Biochemist: The target is the flagellar protein FliT from Moritella: MIDLKAALMVDITALSEQAQVALLTEDFDNCDILLQQRQEFIEQLVNLTSPLAADTVAYLTQIITDDTGEINKLTTAKSALESQQMTTKRHAKSIDRYLAIKQF

The starting antibody Fv is: VH: QVQLVQSGAEVKKPGASVKVSCKASGYTFTTYYIHWVRQAPGQGLEWMGYIRPLIGEAKYHQNFKDRVTMTRDTSISTAYMELSRLRSDDTAVYYCARAEKLYGLLTGFGYWGQGTTVTVSS VL: DIVMSQSPSSLSASVGDRVTITCKSSQSLYYSDIKKNVLAWYQQKPGKSPKLLIYWASTRASGVPDRFSGSGSGTDFTLTISSLQPEDFATYYCQQSYDDYTFGQGTKLEIK

In silico complex, binder last:
Amino acid sequence: MIDLKAALMVDITALSEQAQVALLTEDFDNCDILLQQRQEFIEQLVNLTSPLAADTVAYLTQIITDDTGEINKLTTAKSALESQQMTTKRHAKSIDRYLAIKQF
Amino acid sequence: QVQLVQSGAEVKKPGASVKVSCKASGYTFTTYYIHWVRQAPGQGLEWMGYIRPLIGEAKYHQNFKDRVTMTRDTSISTAYMELSRLRSDDTAVYYCARAEKLYGLLTGFGYWGQGTTVTVSS
Amino acid sequence: DIVMSQSPSSLSASVGDRVTITCKSSQSLYYSDIKKNVLAWYQQKPGKSPKLLIYWASTRASGVPDRFSGSGSGTDFTLTISSLQPEDFATYYCQQSYDDYTFGQGTKLEIK
């Protein structure tokens, strides 16, 4: 007899791990698909165990904690890239100004 | 608009192997098990096993355990069933099937492929 | 292994008749996690894929006419067709989803 709760948790964990790999390899479209699929399994887990048992709540809470950690990492990386891009734009603008002066 | 479309008919000799494909569309392939069921001429339905497409894990009925391999390719939403060391009594129509609702609700098989006829003759 | 036994193996009936087909499992099919008896009924016509009629012992699948009903619990289940139509002459199978998804041997319903 299959333990449906355990089977769903295995699948949810596998989707979380695959989404993490997709994110680390910058496969953002696939990461999005994997997270959508994970949501479908989470909804099934929640509907299966009503009211939610304490171990299910703890499991889902850990997923939220892990996701929050990933969001924080991405926010930091985005800020670093935005700073680098602004520096590059500043250098390009200075070069354009110099070239415009030389032509006159 | 859920569809399961299977590969074409096969004629094989005893001792050979056959690999049947089942291409899924109209839903998220990895969220449902794919079951394989066969039916010999004039006989009933016989469950062979399933594949869990997300993780690639399969479960086989005891009668097929040493001869069947079930696999999938998630990039093309396709499941496969390979039966080896074929015998004349493996002559049957082979179906792939999916549950009516998500697998955790155990709702029976609401969607079936069209079937693949495999004939094993000497 | 859960053995599924259908009765009768074949049956002759006329249009308009009420028909019952029984299915007995070697073990209870009550699945406590979902609080359902995980028993399904299928109709199959020659040359066609099976069609799901009933799941959870008594829930009709989408598009299935009201004349089809399922009942029973534990180990004893019944499919009833309240008033046979010409299109109902087919073979009927029960199936358990408790373990290994095994089918009954089938019941052939023929026109009298």

Structural biologist: Every structure and outcome here comes from computation rather than measurement.

Biochemist: Numbering each chain sequentially, should I prioritize VH Y33R with VH G104A?

Structural biologist: No, predicted binding falls. VH Y33 grazes target I2 and A7, and the VH G104 backbone hydrogen-bonds to target Q44. The variant has no reliable pose, so I cannot blame either mutation. The starting design remains our template, the best so far.

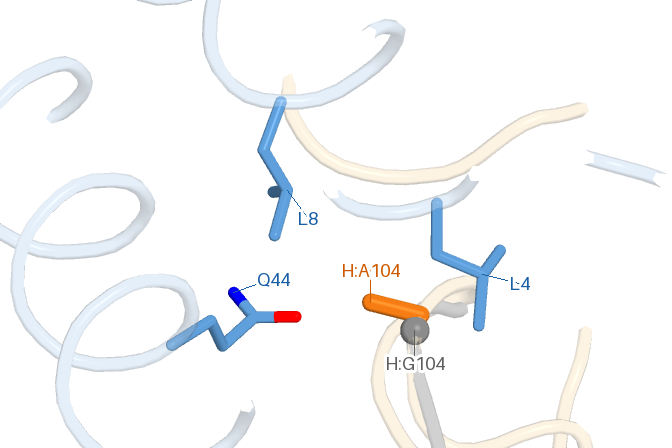
VH G104A near target L4, L8 and Q44, with the old side chain gray, the new one orange and target residues blue. In every panel, a dashed line is a polar contact in that particular model; the text goes by what most predictions agree on, which may be fewer bonds.

Biochemist: If the binder carried VH Y33F and R52H, would binding get stronger?

Structural biologist: No, it is predicted to weaken. VH R52 makes a salt bridge with target D11 and a hydrogen bond to the target A7 backbone. A shorter, mostly neutral histidine may not manage both, though the new pose is uncertain.

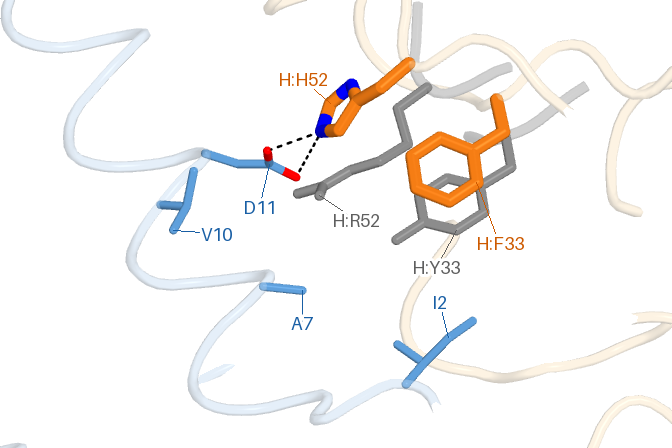
VH R52H and Y33F near target I2, A7, V10 and D11.

Biochemist: Does VH T31R with VL I34L favour binding or disfavour it?

Structural biologist: The prediction favours it. VH T31 rests against target F41, whereas arginine lies along target Q37 and forms a salt bridge with E40. VL L34 keeps target L48 and adds L4. The charge pair and wider hydrophobic contact probably outweigh VH T28's lost packing against target Q37. Both mutations enter the template.

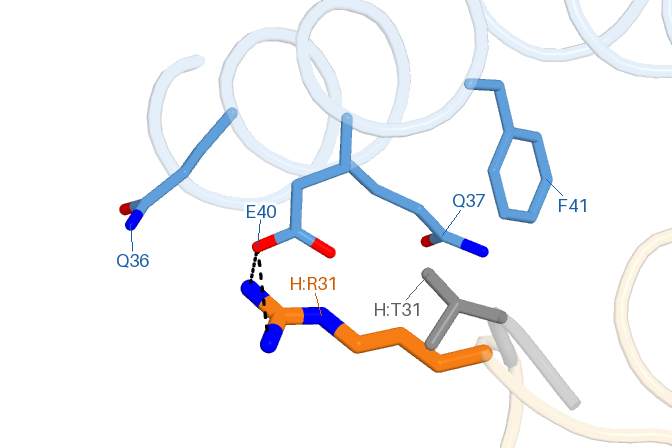
VH T31R near target Q37, E40 and F41.

Biochemist: Does VH L102G weaken the interaction?

Structural biologist: No, the modelled interaction is essentially unaffected. Leucine sits against target F41 and Q44, while glycine only brushes Q44, and VH R52 gains packing with target A7. That leucine seems dispensable, but the template stays unchanged.

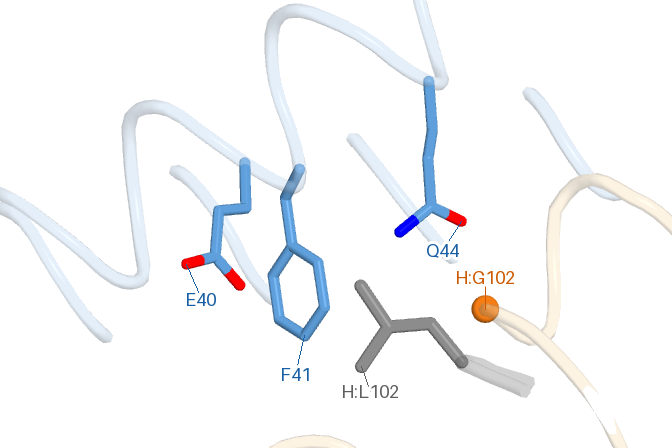
VH L102G near target E40, F41 and Q44.

Biochemist: Does the variant with VH Y33A, L54I and I55E show enhanced affinity over the template?

Structural biologist: No, predicted affinity is greatly diminished. VH Y33 and I55 make only light contact, but VH L54 packs against target D11 and L15, with a backbone hydrogen bond to Q18. No dependable pose emerges. Reshaping that packing or adding negative charge near target D11 could be responsible.

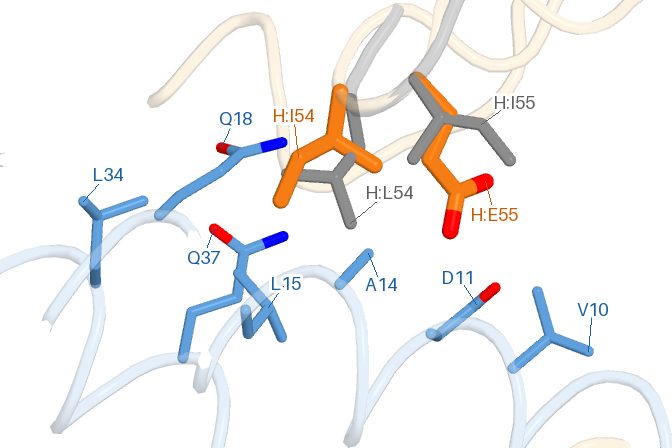
VH L54I and I55E, laid onto the template's pose, near target D11, A14, L15 and Q18.

Biochemist: Sort VH R31Y, R52H and L102T together: stronger binder, weaker binder, or no change?

Structural biologist: Weaker binder, by prediction. VH Y31 keeps target Q37 but has no salt bridge to E40, and VH H52 offers target D11 a hydrogen bond and packing in place of a salt bridge. VH T102 retains target F41 but loses Q44. Giving up both charge pairs is a plausible cause.

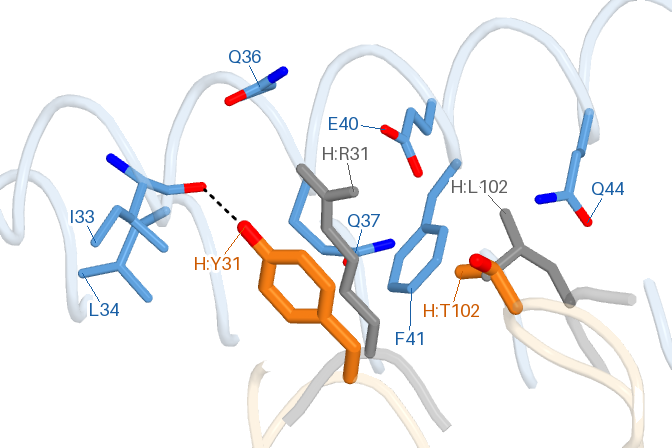
VH R31Y and L102T near target Q37, E40, F41 and Q44.

Biochemist: Should I prioritize VL K35G when choosing binders to make?

Structural biologist: No particular reason; expected binding is about the same. Neither residue makes steady contact with the target, and the template keeps its lysine.

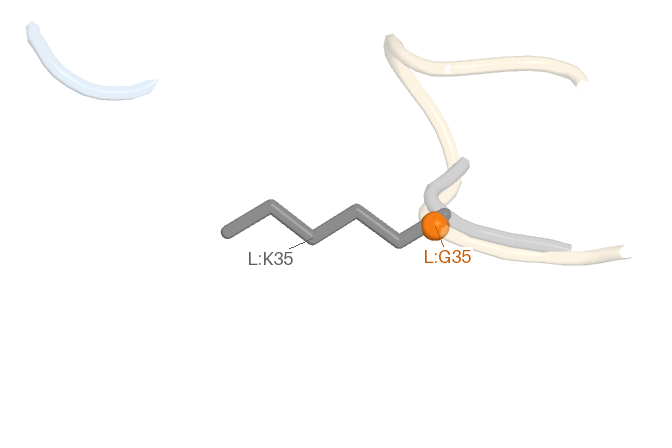
VL K35G, with no target residue close enough to draw.

Biochemist: With VH R31Y and VL Y98L, would binding get stronger?

Structural biologist: No, computed binding weakens. VL L98 preserves the tyrosine's packing with target M1 and its backbone pairing with I2. VH Y31 lies against target Q37, E40 and F41, but trades the E40 salt bridge for a hydrogen bond. Charge may matter more than extra packing here, although this step doesn't isolate it.

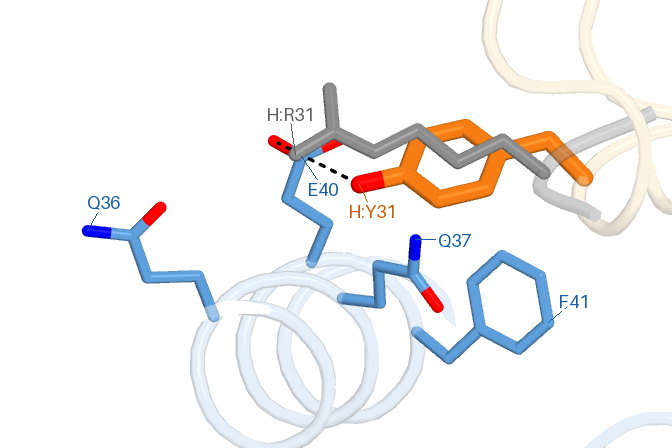
VH R31Y near target Q37, E40 and F41.

Biochemist: Do VH R52K and I55L favour binding or disfavour it?

Structural biologist: They disfavour it in the model. Lysine keeps the salt bridge to target D11, and VH L55 turns glancing contact into packing with target A14, L15 and Q18. VH Y33 also gains a hydrogen bond to target D11. However, VH L54 exchanges target D11 for L34, and VH E57 comes close to target D11. Repulsion between those acids may outweigh the gains.

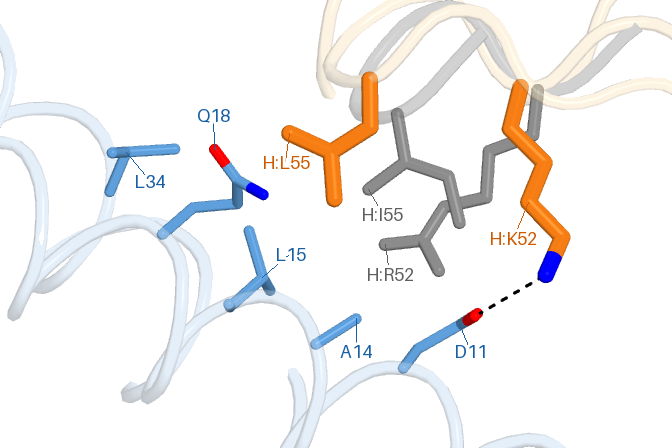
VH I55L and R52K near target D11, A14, L15 and Q18, with the old binder laid onto the new pose.

Biochemist: Does VH L54M with VL S97Y weaken the interaction?

Structural biologist: Yes, the predicted interaction weakens sharply, leaving no trustworthy pose. Flexible methionine may fit target D11 and L15 less well than leucine, or tyrosine may be too bulky where VL S97 just reaches target I2.

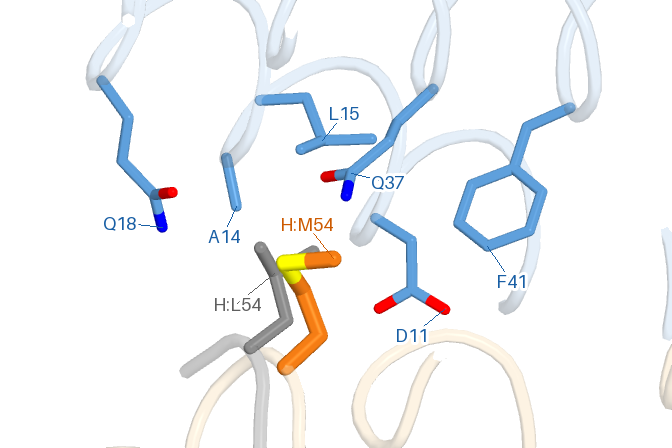
VH L54M near target D11, A14, L15 and Q18.

Biochemist: Does combining VH Y33R, VH L105Y and VL Y31I enhance affinity?

Structural biologist: No, computed affinity is much diminished, and the pose is unresolved. In the template, VH Y33 makes slight contact and VH L105 nothing steady. VL Y31, however, packs against target M1, I2 and L4 and hydrogen-bonds to the I2 and L4 backbone, so its loss is the leading suspect.

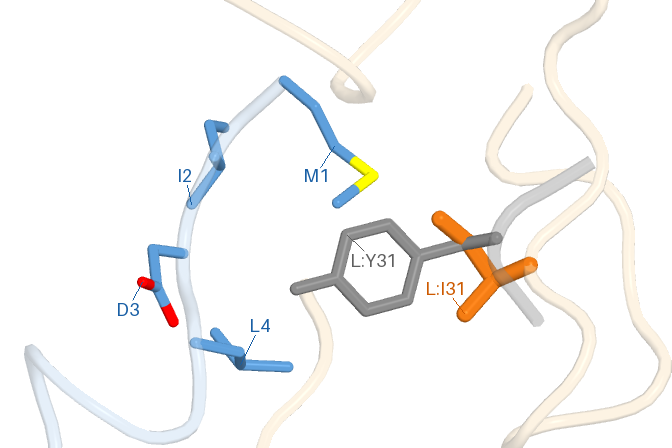
VL Y31I, laid onto the template's pose, near target M1, I2, D3 and L4.

Biochemist: Where does VL Y31M alone belong: stronger, weaker, or no change?

Structural biologist: It is predicted to be a far weaker binder, again without a reliable pose. This step does isolate the position. Methionine is hydrophobic but has neither ring nor hydroxyl, which suggests that holding the target's N-terminal loop takes tyrosine's combination of packing and hydrogen bonding.

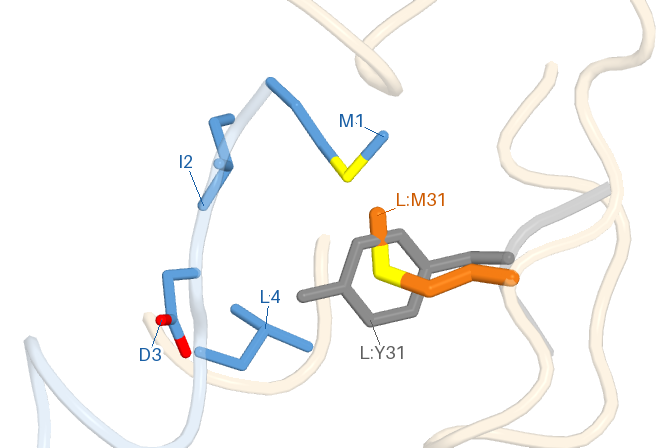
VL Y31M near target M1, I2, D3 and L4.

Biochemist: Should I prioritize VH G104N?

Structural biologist: Yes, predicted binding rises, and the mutation joins the template. Glycine skims target L4 and Q44, and asparagine skims only L4, so the contacts don't explain the gain.

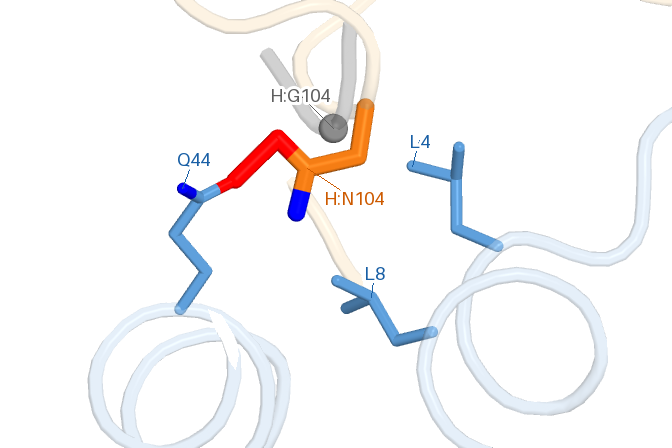
VH G104N near target L4, L8 and Q44.

Biochemist: If the binder carried VH Y103I and N104A, would it bind more strongly?

Structural biologist: No, binding is expected to weaken. VH A104 gains packing with target L8 and Q44 and a backbone hydrogen bond to Q44. But VH I103 gives up the tyrosine's packing with target F41 and scarcely reaches L4 and Q44. VH L54 also loses its hydrogen bond to target Q18, and VH L106 its packing with target I2. Those scattered losses apparently dominate.

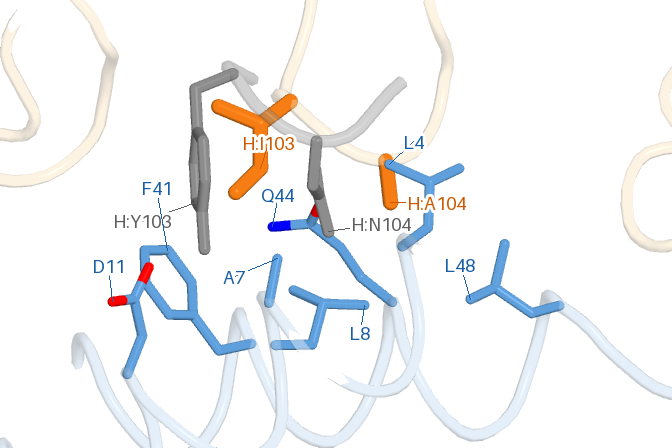
VH Y103I and N104A near target L4, L8, F41 and Q44.

Biochemist: Do VH R31Y and L102N favour binding or disfavour it?

Structural biologist: They are predicted to disfavour it. Tyrosine again replaces the salt bridge to target E40 with a hydrogen bond and packing, while asparagine hardly meets target Q44, where leucine packs. Since glycine is tolerated at VH 102 in an earlier template, I suspect the missing charge.

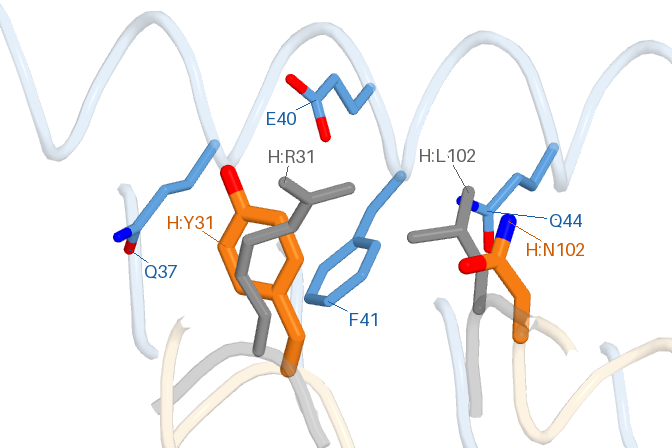
VH R31Y and L102N near target Q37, E40, F41 and Q44.

Biochemist: Do VH T28Q, L102G and Y103L weaken the interaction?

Structural biologist: No, the modelled interaction tightens. VH Q28 packs against target I33, whereas threonine merely grazes Q37. VH G102 swaps packing with target Q44 for a backbone hydrogen bond, and VH L103 covers target L4 and Q44 instead of F41. Meanwhile VH R31 picks up target F41, VH Y33 settles against target D11, and VH L54 trades target D11 for A14. The loop may fit more closely, but no single mutation earns the credit. All three enter the template.

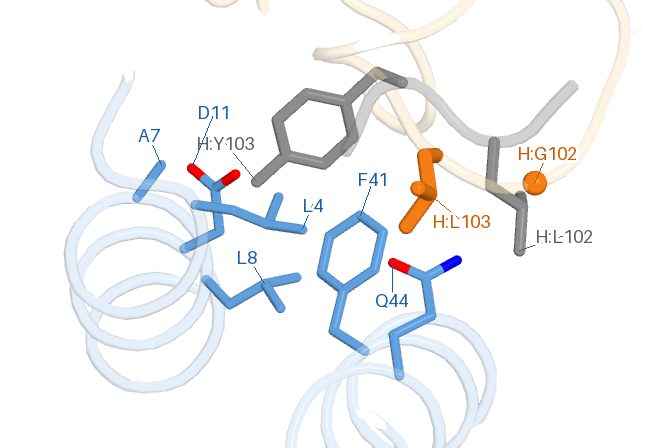
VH Y103L and L102G near target L4, L8, F41 and Q44.

Biochemist: Does the VH R31L and N104Y variant show enhanced affinity over that template?

Structural biologist: No, predicted affinity drops steeply. Leucine keeps target Q37 and F41 but cannot form the E40 salt bridge, and VH 104 stays marginal, brushing target Q44 instead of F41. VH Y33 loses its packing and hydrogen bond with target D11, although VH L54 regains packing there. VH Q28 leaves target I33 for a hydrogen bond to Q37. Lost charge is again a likely contributor, though the bulky tyrosine may share the blame.

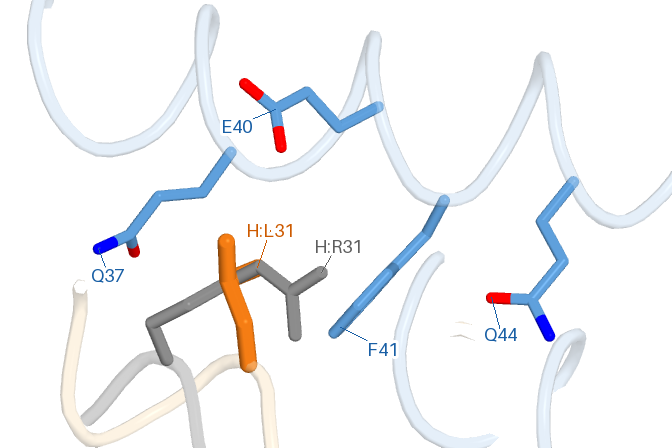
VH R31L near target Q37, E40, F41 and Q44.

Biochemist: Which design comes out best overall?

Structural biologist: The one carrying VH T28Q, T31R, L102G, Y103L and G104N with VL I34L. It has a confidently modelled interface and is predicted to bind far better than the start: VH: QVQLVQSGAEVKKPGASVKVSCKASGYQFTRYYIHWVRQAPGQGLEWMGYIRPLIGEAKYHQNFKDRVTMTRDTSISTAYMELSRLRSDDTAVYYCARAEKGLNLLTGFGYWGQGTTVTVSS VL: DIVMSQSPSSLSASVGDRVTITCKSSQSLYYSDLKKNVLAWYQQKPGKSPKLLIYWASTRASGVPDRFSGSGSGTDFTLTISSLQPEDFATYYCQQSYDDYTFGQGTKLEIK

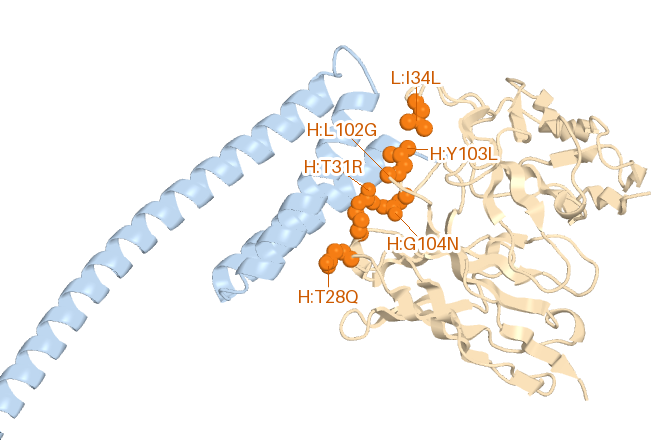
The final complex, with the target pale blue, the binder pale orange and side chains that differ from the start as orange spheres.

Biochemist: So what does this target want from a binder?

Structural biologist: The predictions favour arginines at VH 31 and 52, facing target E40 and D11. Every variant replacing either fares worse, even with lysine at VH 52, though always alongside other mutations. VH Y33 adds a hydrogen bond to target D11, and VH T30 one to target Q37.

At the target's N-terminus, they favour tyrosine at VL 31, the clearest individual requirement. Around it, VL L34 and Y98 and VH L103, L105 and L106 supply hydrophobic surface for target M1, I2 and L4. Leucine at VH 54 suits target A14, L15 and Q18, and near target Q44 the preferred combination is VH G102, L103 and N104.

The predictions argue against trading salt bridges for packing or removing VL Y31. More tentatively, they discourage acidic side chains near target D11 and bulky rings at VL 97 or VH 104.